Engineer: An arginine on a helical face of the target sits against several side chains of our nanobody. The target is an amino acid adenylation protein from Gammaproteobacteria, possibly a single domain of it.

Its sequence is: MKYQFCTTNALTKWLKTDLPRLPAEPGKQVGVNSITSTAEQMSWQLHIIENSYGSWHKTIIATEANSRFTVFIPVDLLMTPDQLTKRLQMEWQYVLAETLQLHSDMPRSDIAFLLSNLSDVSFETEWVKNTDLSVNGHIGDAGLWLTQTLADKRRAELSPELALELAVYLNTQPKRVQKKARFIPAEKLLEYCHTLDGAGQPSTQDEKCTDLLQPGGNVVYLKDFKP

The starting nanobody is: QVQLAETGGGLVQPGGARTLSCAASESEFPIVVMGWYRQAPGKPRELVAEIEDDGTTKYGDSLKGRFTISRDNAANTVNLQMNNLAPEDTALYYCNATQKPDGRTVFYWGQGTQVTVSS

The predicted pose of the binder on its target:
């Protein structure tokens, strides 16, 4: 397995490293490819924002290509790509586990087995300069929501606890890509994770989709969420 | 990081008893759940027992009341008492611990200890 971490220009500058551009198909523009996660590769779009205008407090936002699963990484100090790889891998698995505990009927033992099976997967890491415009659009929306949330709380720093809370909420909200059916990011990421552990058992979507996708149930628009 | 040290595995005769023990290293955050899981050859892993820091227990459906979990919170130690062992209890037994640092659920696994029930 391989992580493909795609960085925007802003994040590449913050990392202070020279990253290769993701090659494009013939006749297409280099560095703006659409990204997809496959059985061999887990692809993420990454971007960095200031927590408020001119703030030295920053947040890295990472979104998984297929599920739109999103995590927030508060950063105050520079990190190497290797340090950031470890931080990203830990955070997306923590957010998934917490989301499943709070918003699914999945027993604790099954969540523990899921994460144990994921730990058996060997990941190599590829860092590339690339911006998937569709995925980065979702990052932009999440970034605006984050900065507004911090402004409403009169805070510049994103605590680890708030970062988790915002990610859990965001990953349980219905998303749509183009004209396709709506989906829940956490559920779609869970389905992808099951393809990696070799269990071969499809996740049961009936209970999860019913609980998360029904209008007027647990659906709250991002602008209306108060942490 | 939490490290788990498992003891008490080995060869046991049918109808015998054995106690598994697992000690967790000290850490900054309290351990909220400890438990035992097992995997027999060619079978999926299954819950044996888990115990919360408040003493609440949960057992796997297949144990028929033969196993008892207990916990010492001060020592960060969990014990599994296994009675009336049968060949179908032959498995690799794993200790597990759960923490919630900053609200994040983290699972730790032991290397496992083999229990073999045979004549």
């Amino acid at each position: 397995m391989k992580y493909q971490f795609c960085t925007t220009n802003a994040l590449t500058k913050w990392l202070k490293t020279d990253l290769p551009r993701l090659p494009a198909e013939p006749g297409k523009q280099v560095g703006v490819n659409s990204i997809t996660s496959t059985a061999e590769q887990m692809s993420w779009q990454l971007h960095i924002i200031e927590n408020s205008y001119g703030s030295w407090h920053k947040t890295i936002i990472a979104t998984e290509a297929n599920s739109r699963f999103t995590v927030f990484i508060p950063v105050d100090l520079l990190m190497t790509p290797d340090q950031l790889t470890k931080r990203l891998q830990m955070e997306w698995q923590y957010v998934l586990a917490e989301t499943l505990q709070l918003h699914s009927d999945m027993p604790r033992s099954d969540i523990a087995f899921l994460l144990s099976n994921l730990s058996d997967v060997s990941f190599e890491t590829e860092w590339v300069k690339n911006t998937d415009l569709s995925v980065n659009g979702h990052i932009g929306d999440a970034g605006l929501w984050l900065t507004q949330t911090l402004a409403d709380k009169r805070r510049a720093e994103l605590s680890p606890e708030l970062a988790l809370e915002l990610a859990v909420y965001l990953n349980t909200q219905p998303k749509r890509v183009q004209k396709k059916a709506r989906f829940i990011p956490a559920e779609k990421l869970l389905e992808y994770c099951h393809t990696l552990d070799g269990a071969g058992q499809p996740s049961t979507q009936d209970e999860k989709c019913t609980d998360l996708l029904q209008p007027g149930g647990n659906v709250v628009y991002l602008k209306d969420f108060k942490p | 990081q939490v490290q788990l040290a498992e003891t008490g595995g080995g060869l046991v005769q049918p109808g015998g008893a054995r106690t598994l023990s697992c000690a967790a290293s000290e850490s900054e955050f309290p351990i909220v759940v400890m438990g035992w899981y097992r995997q027999a050859p060619g079978k999926p892993r299954e819950l044996v027992a888990e115990i919360e820091d408040d003493g609440t227990t949960k057992y796997g459906d297949s144990l028929k009341g033969r196993f008892t979990i207990s916990r010492d919170n001060a020592a960060n130690t969990v014990n599994l008492q296994m009675n009336n062992l049968a060949p179908e209890d032959t498995a690799l037994y794993y200790c597990n611990a759960t923490q919630k640092p900053d609200g994040r659920t983290v699972f730790y696994w032991g290397q496992g200890t083999q229990v073999t029930v045979s004549s």

Analyst: That is target Arg108, numbering each chain sequentially, without an antibody scheme. Every structure and outcome here comes from computation, and none from an assay.

Engineer: The first mutant combines Glu50Lys and Asp102Phe. Binder Glu50, in CDR2, forms a salt bridge with target Arg108, while Asp102, in CDR3, rests against target Pro160 and Glu161. What happens?

Analyst: Computed binding goes down sharply, and no reliable pose emerges. Lysine facing arginine probably turns attraction into repulsion, though the phenylalanine may contribute.

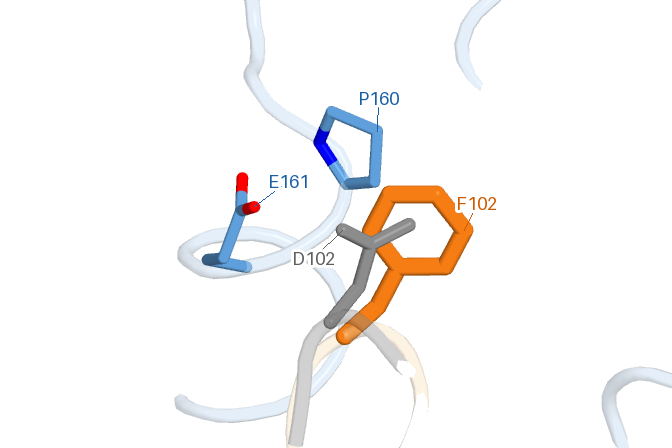
Asp102Phe is overlaid on the earlier pose near target Pro160 and Glu161, with the old side chain gray, the new one orange and target residues blue. In every panel, a dashed line is a polar contact in that particular model; the description keeps to bonds found in a majority of the models.

Engineer: What about Asp102His with Arg104Ala? Binder Arg104, in CDR3, pairs with target Glu91, touches Tyr94, Pro160 and Leu164, and hydrogen bonds to the Pro160 backbone, although it lies near positive Arg87.

Analyst: This ranks lower than the start, with its placement uncertain. Alanine lacks arginine's reach and charge, a plausible cost.

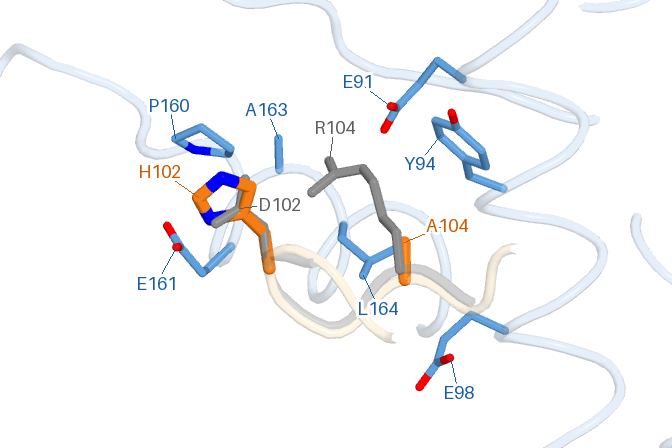
Arg104Ala and Asp102His are overlaid near target Glu91, Tyr94, Pro160 and Glu161.

Engineer: And Asp102Lys and Arg104Ile together with Val33Arg, at a CDR1 valine that touches target Arg108?

Analyst: They are predicted to weaken binding greatly. The new contacts are unclear, but Arg33 could repel the target arginine, and isoleucine cannot form a salt bridge.

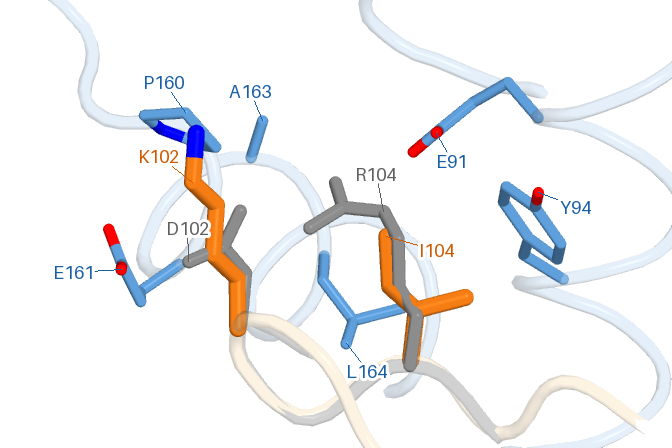
Arg104Ile and Asp102Lys are overlaid near target Glu91, Tyr94 and Glu161.

Engineer: Suppose Val33Glu comes with Asn96Ile, where the CDR3 asparagine grazes target Ala112.

Analyst: That ranks far lower, without a dependable pose. Glutamate looks complementary to target Arg108, but might crowd negative charge beside binder Glu50. The isoleucine could equally be responsible.

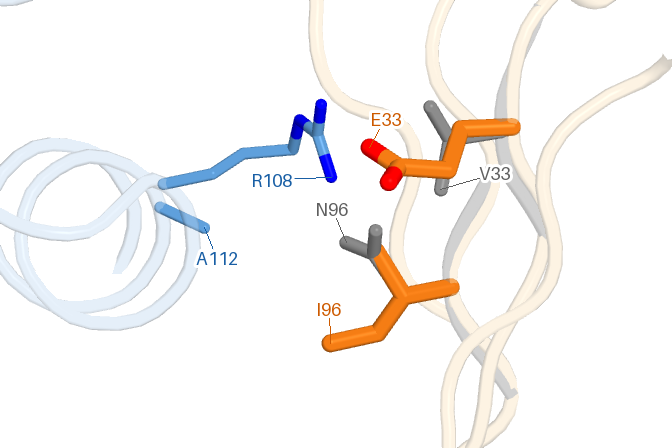
Val33Glu and Asn96Ile are overlaid near target Arg108 and Ala112.

Engineer: Next are Thr98Ser and Phe107Met, in CDR3. The threonine brushes target Arg108, and the phenylalanine nestles among target Arg108, Ile111, Ala112 and Leu115.

Analyst: The pair is predicted to be strongly deleterious. No trustworthy complex results, but flexible methionine may cover that largely nonpolar patch less well than a flat ring.

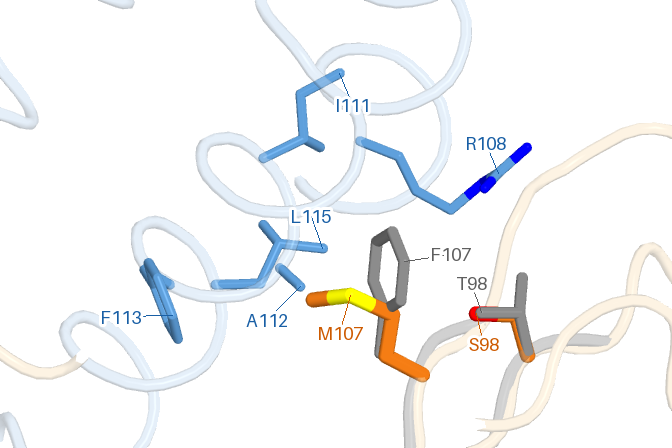
Phe107Met and Thr98Ser are overlaid near target Arg108, Ile111, Ala112 and Leu115.

Engineer: How do Gly103Glu, Thr105Ser and Val106Tyr fare? In this CDR3 stretch, glycine skims target Glu98 and Leu164, threonine hydrogen bonds to target Glu98 and Gln101, and valine leans on target Tyr94.

Analyst: Computed binding goes down steeply, leaving the geometry unresolved. An added acid near target Glu98 and a bulky tyrosine are both suspects.

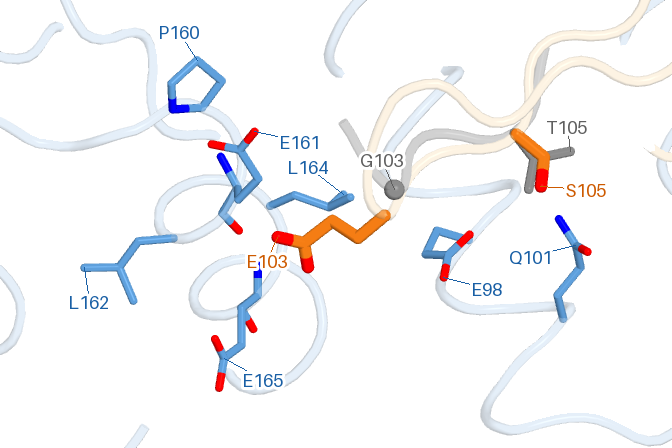
Thr105Ser and Gly103Glu are overlaid near target Glu98, Gln101 and Leu164.

Engineer: Binder Lys100, in CDR3, makes a salt bridge to target Glu98. What follows from Lys100His, Arg104Met and Phe107Glu?

Analyst: The mutant ranks much lower and cannot be placed reliably. It probably sacrifices two salt bridges while pushing a charge against a nonpolar surface.

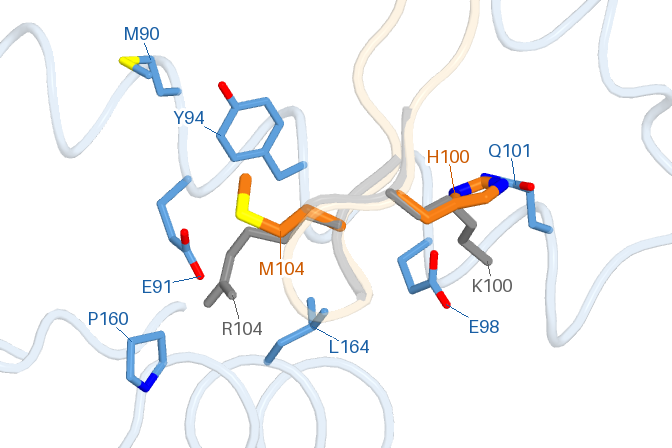
Arg104Met and Lys100His are overlaid near target Glu91, Tyr94 and Glu98.

Engineer: And Lys100Leu with Gly103Ile, two nonpolar substitutions near target Glu98?

Analyst: They are predicted to weaken binding severely, with no settled pose. Leucine cannot pair with the glutamate, and isoleucine may obstruct a loop shape that glycine permits.

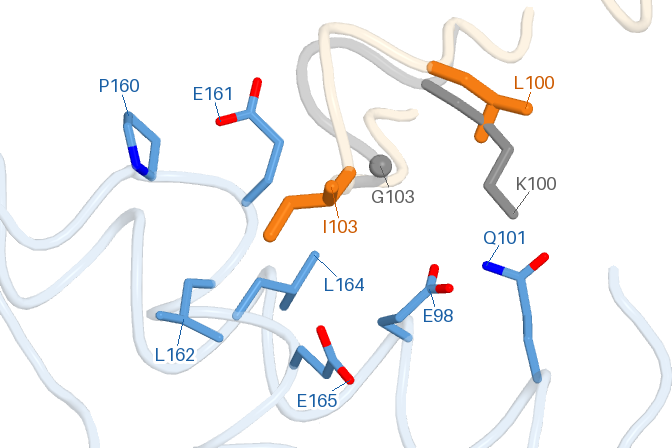
Lys100Leu and Gly103Ile are overlaid near target Glu98, Gln101 and Leu164.

Engineer: Consider Pro30Glu, Glu52Lys and Thr98Gln. The CDR1 proline has no consistent target contact, while the CDR2 glutamate and the threonine only graze target Arg108.

Analyst: Computed binding goes down a long way, and the placement is doubtful. Such light contacts hardly explain it, although a positive charge near target Arg108 or an altered loop shape might.

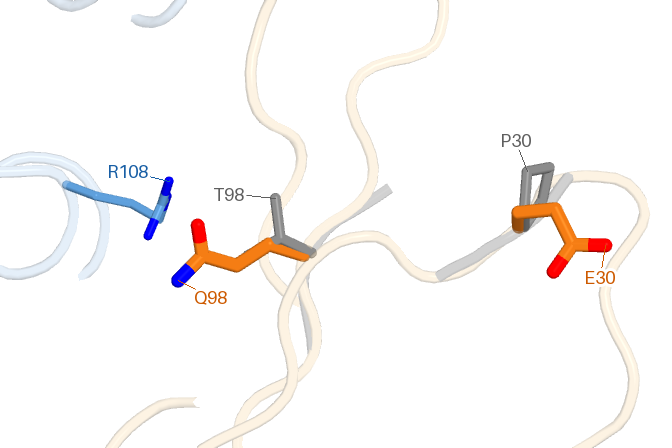
Thr98Gln and Pro30Glu are overlaid with target Arg108.

Engineer: What of Asp102Asn, beside target Pro160 and Glu161, with Val106Trp, against target Tyr94?

Analyst: Together they are predicted to be highly deleterious. Tryptophan may be too large for the valine's space, but there is no credible pose to confirm that.

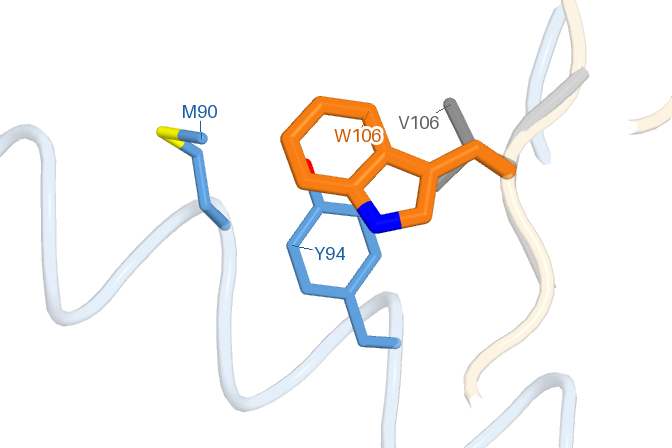
Val106Trp is overlaid near target Met90 and Tyr94.

Engineer: Then comes Asp102Leu with Arg104Lys, removing the acid beside target Glu161 and shortening the partner of target Glu91.

Analyst: It ranks far lower than the start, with uncertain contacts. Charge alone may be insufficient at binder position 104, since lysine lacks arginine's flat hydrogen bonding group. The leucine's effect cannot be separated out, however.

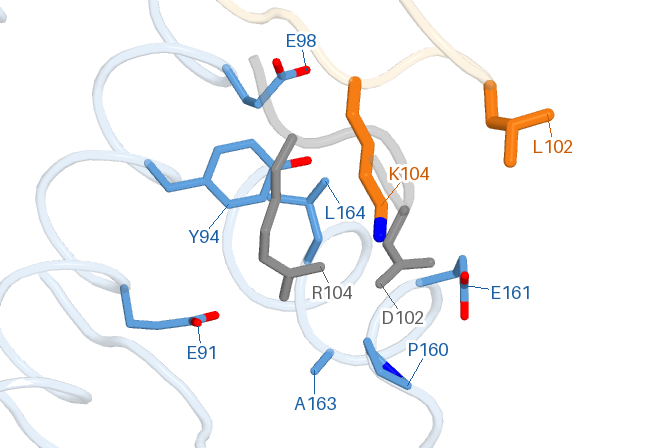
Arg104Lys and Asp102Leu appear with target Glu91, Tyr94, Pro160 and Glu161.

Engineer: How about Thr98Ser, at the edge of target Arg108, with Val106Ile, on target Tyr94?

Analyst: This ranks higher and becomes the current lead. The pose shifts, binder Ser98 hydrogen bonds to target Arg108, and binder Ile106 keeps the tyrosine contact. Either the new bond or the extra carbon could help. Serine's presence here also suggests that Phe107Met is the liability in their earlier pairing.

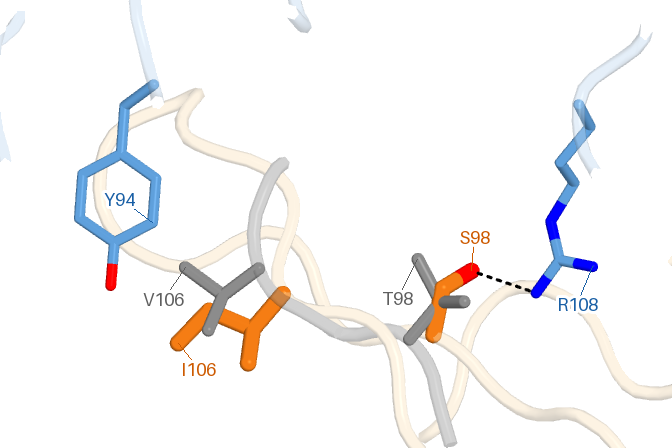
Val106Ile and Thr98Ser appear with target Tyr94 and Arg108.

Engineer: From that lead, take Gly103Ala, Arg104Lys and Ile106Asn. The glycine skims target Glu98 and Leu164, the arginine still pairs with target Glu91, and the isoleucine meets target Tyr94.

Analyst: Computed binding goes down heavily, and no clear arrangement survives. Losing arginine is again a possible cause, and polar asparagine probably suits the tyrosine ring poorly.

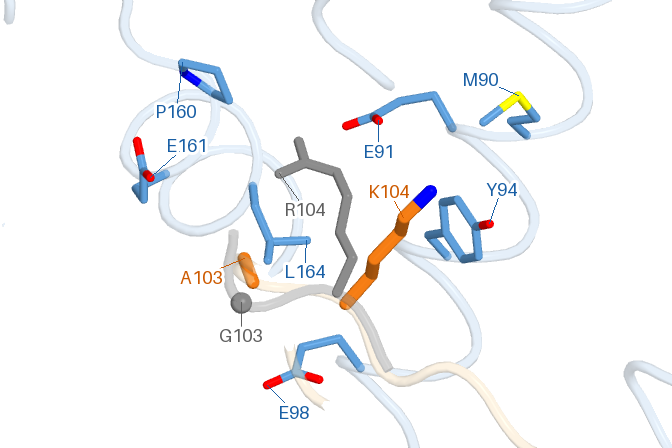
Arg104Lys and Gly103Ala are overlaid near target Glu91, Tyr94, Glu98 and Leu164.

Engineer: What do Lys58Asn, Gln99Asn and Asp102Asn do? The first two sites, in CDR2 and CDR3, have no persistent target contact, and the aspartate lies near target Glu161.

Analyst: They are predicted to strengthen binding greatly, and all three carry forward. Binder Asn102 settles against target Pro160 and Glu161, while the other two still lack steady contacts. As the pose shifts, binder Tyr37 regains contact with target Phe113, binder Arg104 leaves the vicinity of target Arg87, and binder Asn96 loses a hydrogen bond to target Arg108.

Relief of charge repulsion is a plausible reason, but no substitution is isolated. Asp102Asn also occurs in the low-ranking Val106Trp mutant, so it guarantees nothing.

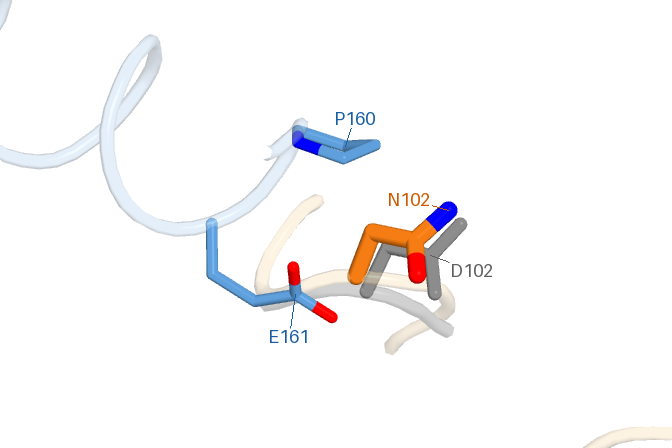
Asp102Asn appears with target Pro160 and Glu161.

Engineer: And Ser98Asp with Lys100Trp, replacing the hydrogen bond partner of target Arg108 and the salt bridge partner of target Glu98?

Analyst: That ranks far lower than the current lead, with no convincing pose. Tryptophan forfeits the salt bridge, and aspartate may fit poorly despite its complementary charge.

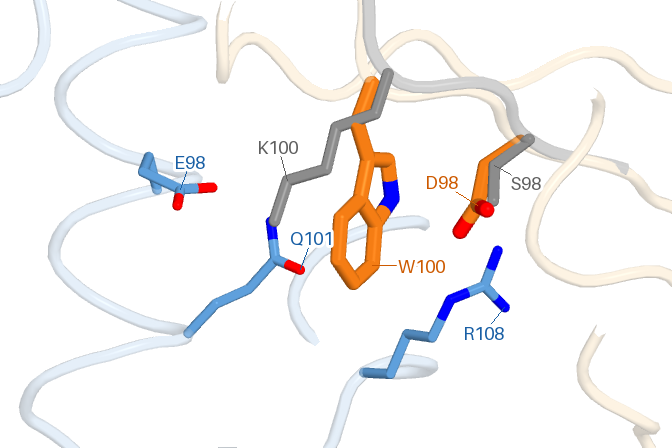
Lys100Trp and Ser98Asp are overlaid near target Glu98, Gln101 and Arg108.

Engineer: Which design is best overall?

Analyst: The one carrying Lys58Asn, Thr98Ser, Gln99Asn, Asp102Asn and Val106Ile. It ranks far higher than the start, and its interface is confidently predicted.

Its sequence is: QVQLAETGGGLVQPGGARTLSCAASESEFPIVVMGWYRQAPGKPRELVAEIEDDGTTNYGDSLKGRFTISRDNAANTVNLQMNNLAPEDTALYYCNASNKPNGRTIFYWGQGTQVTVSS

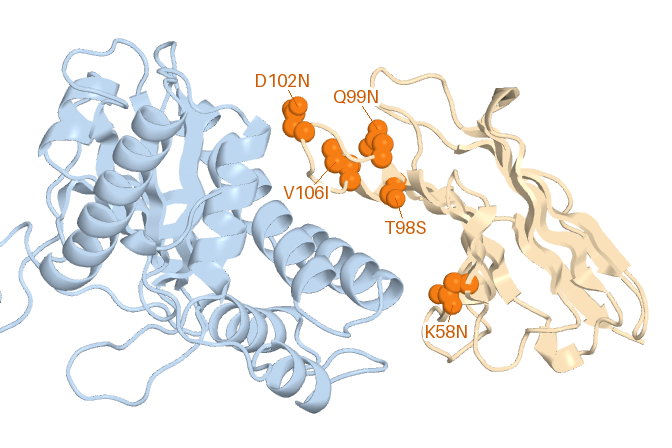
The final complex shows the target in pale blue and the binder in pale orange, with side chains that differ from the start as orange spheres.

Engineer: So what does this target want from a binder?

Analyst: The predictions favor surrounding target Arg108 with the binder's nonpolar Val33, acidic Glu50 and hydrogen bonding Ser98. They favor positive binder Lys100 and Arg104 opposite target Glu98 and Glu91, neutral Asn102 beside target Glu161, and Thr105 bonding to target Gln101.

For packing, they favor a medium branched side chain at binder position 106 against target Tyr94, and aromatic Phe107 on target Ile111, Ala112 and Leu115. Framework Tyr37, Arg45 and Trp109 cover target Phe113.

They disfavor mutants that add positive charge near target Arg108, replace binder Lys100, Gly103, Arg104 or Phe107, or make position 106 bulky or polar. Because every mutant combines substitutions, these preferences for individual positions remain inferences.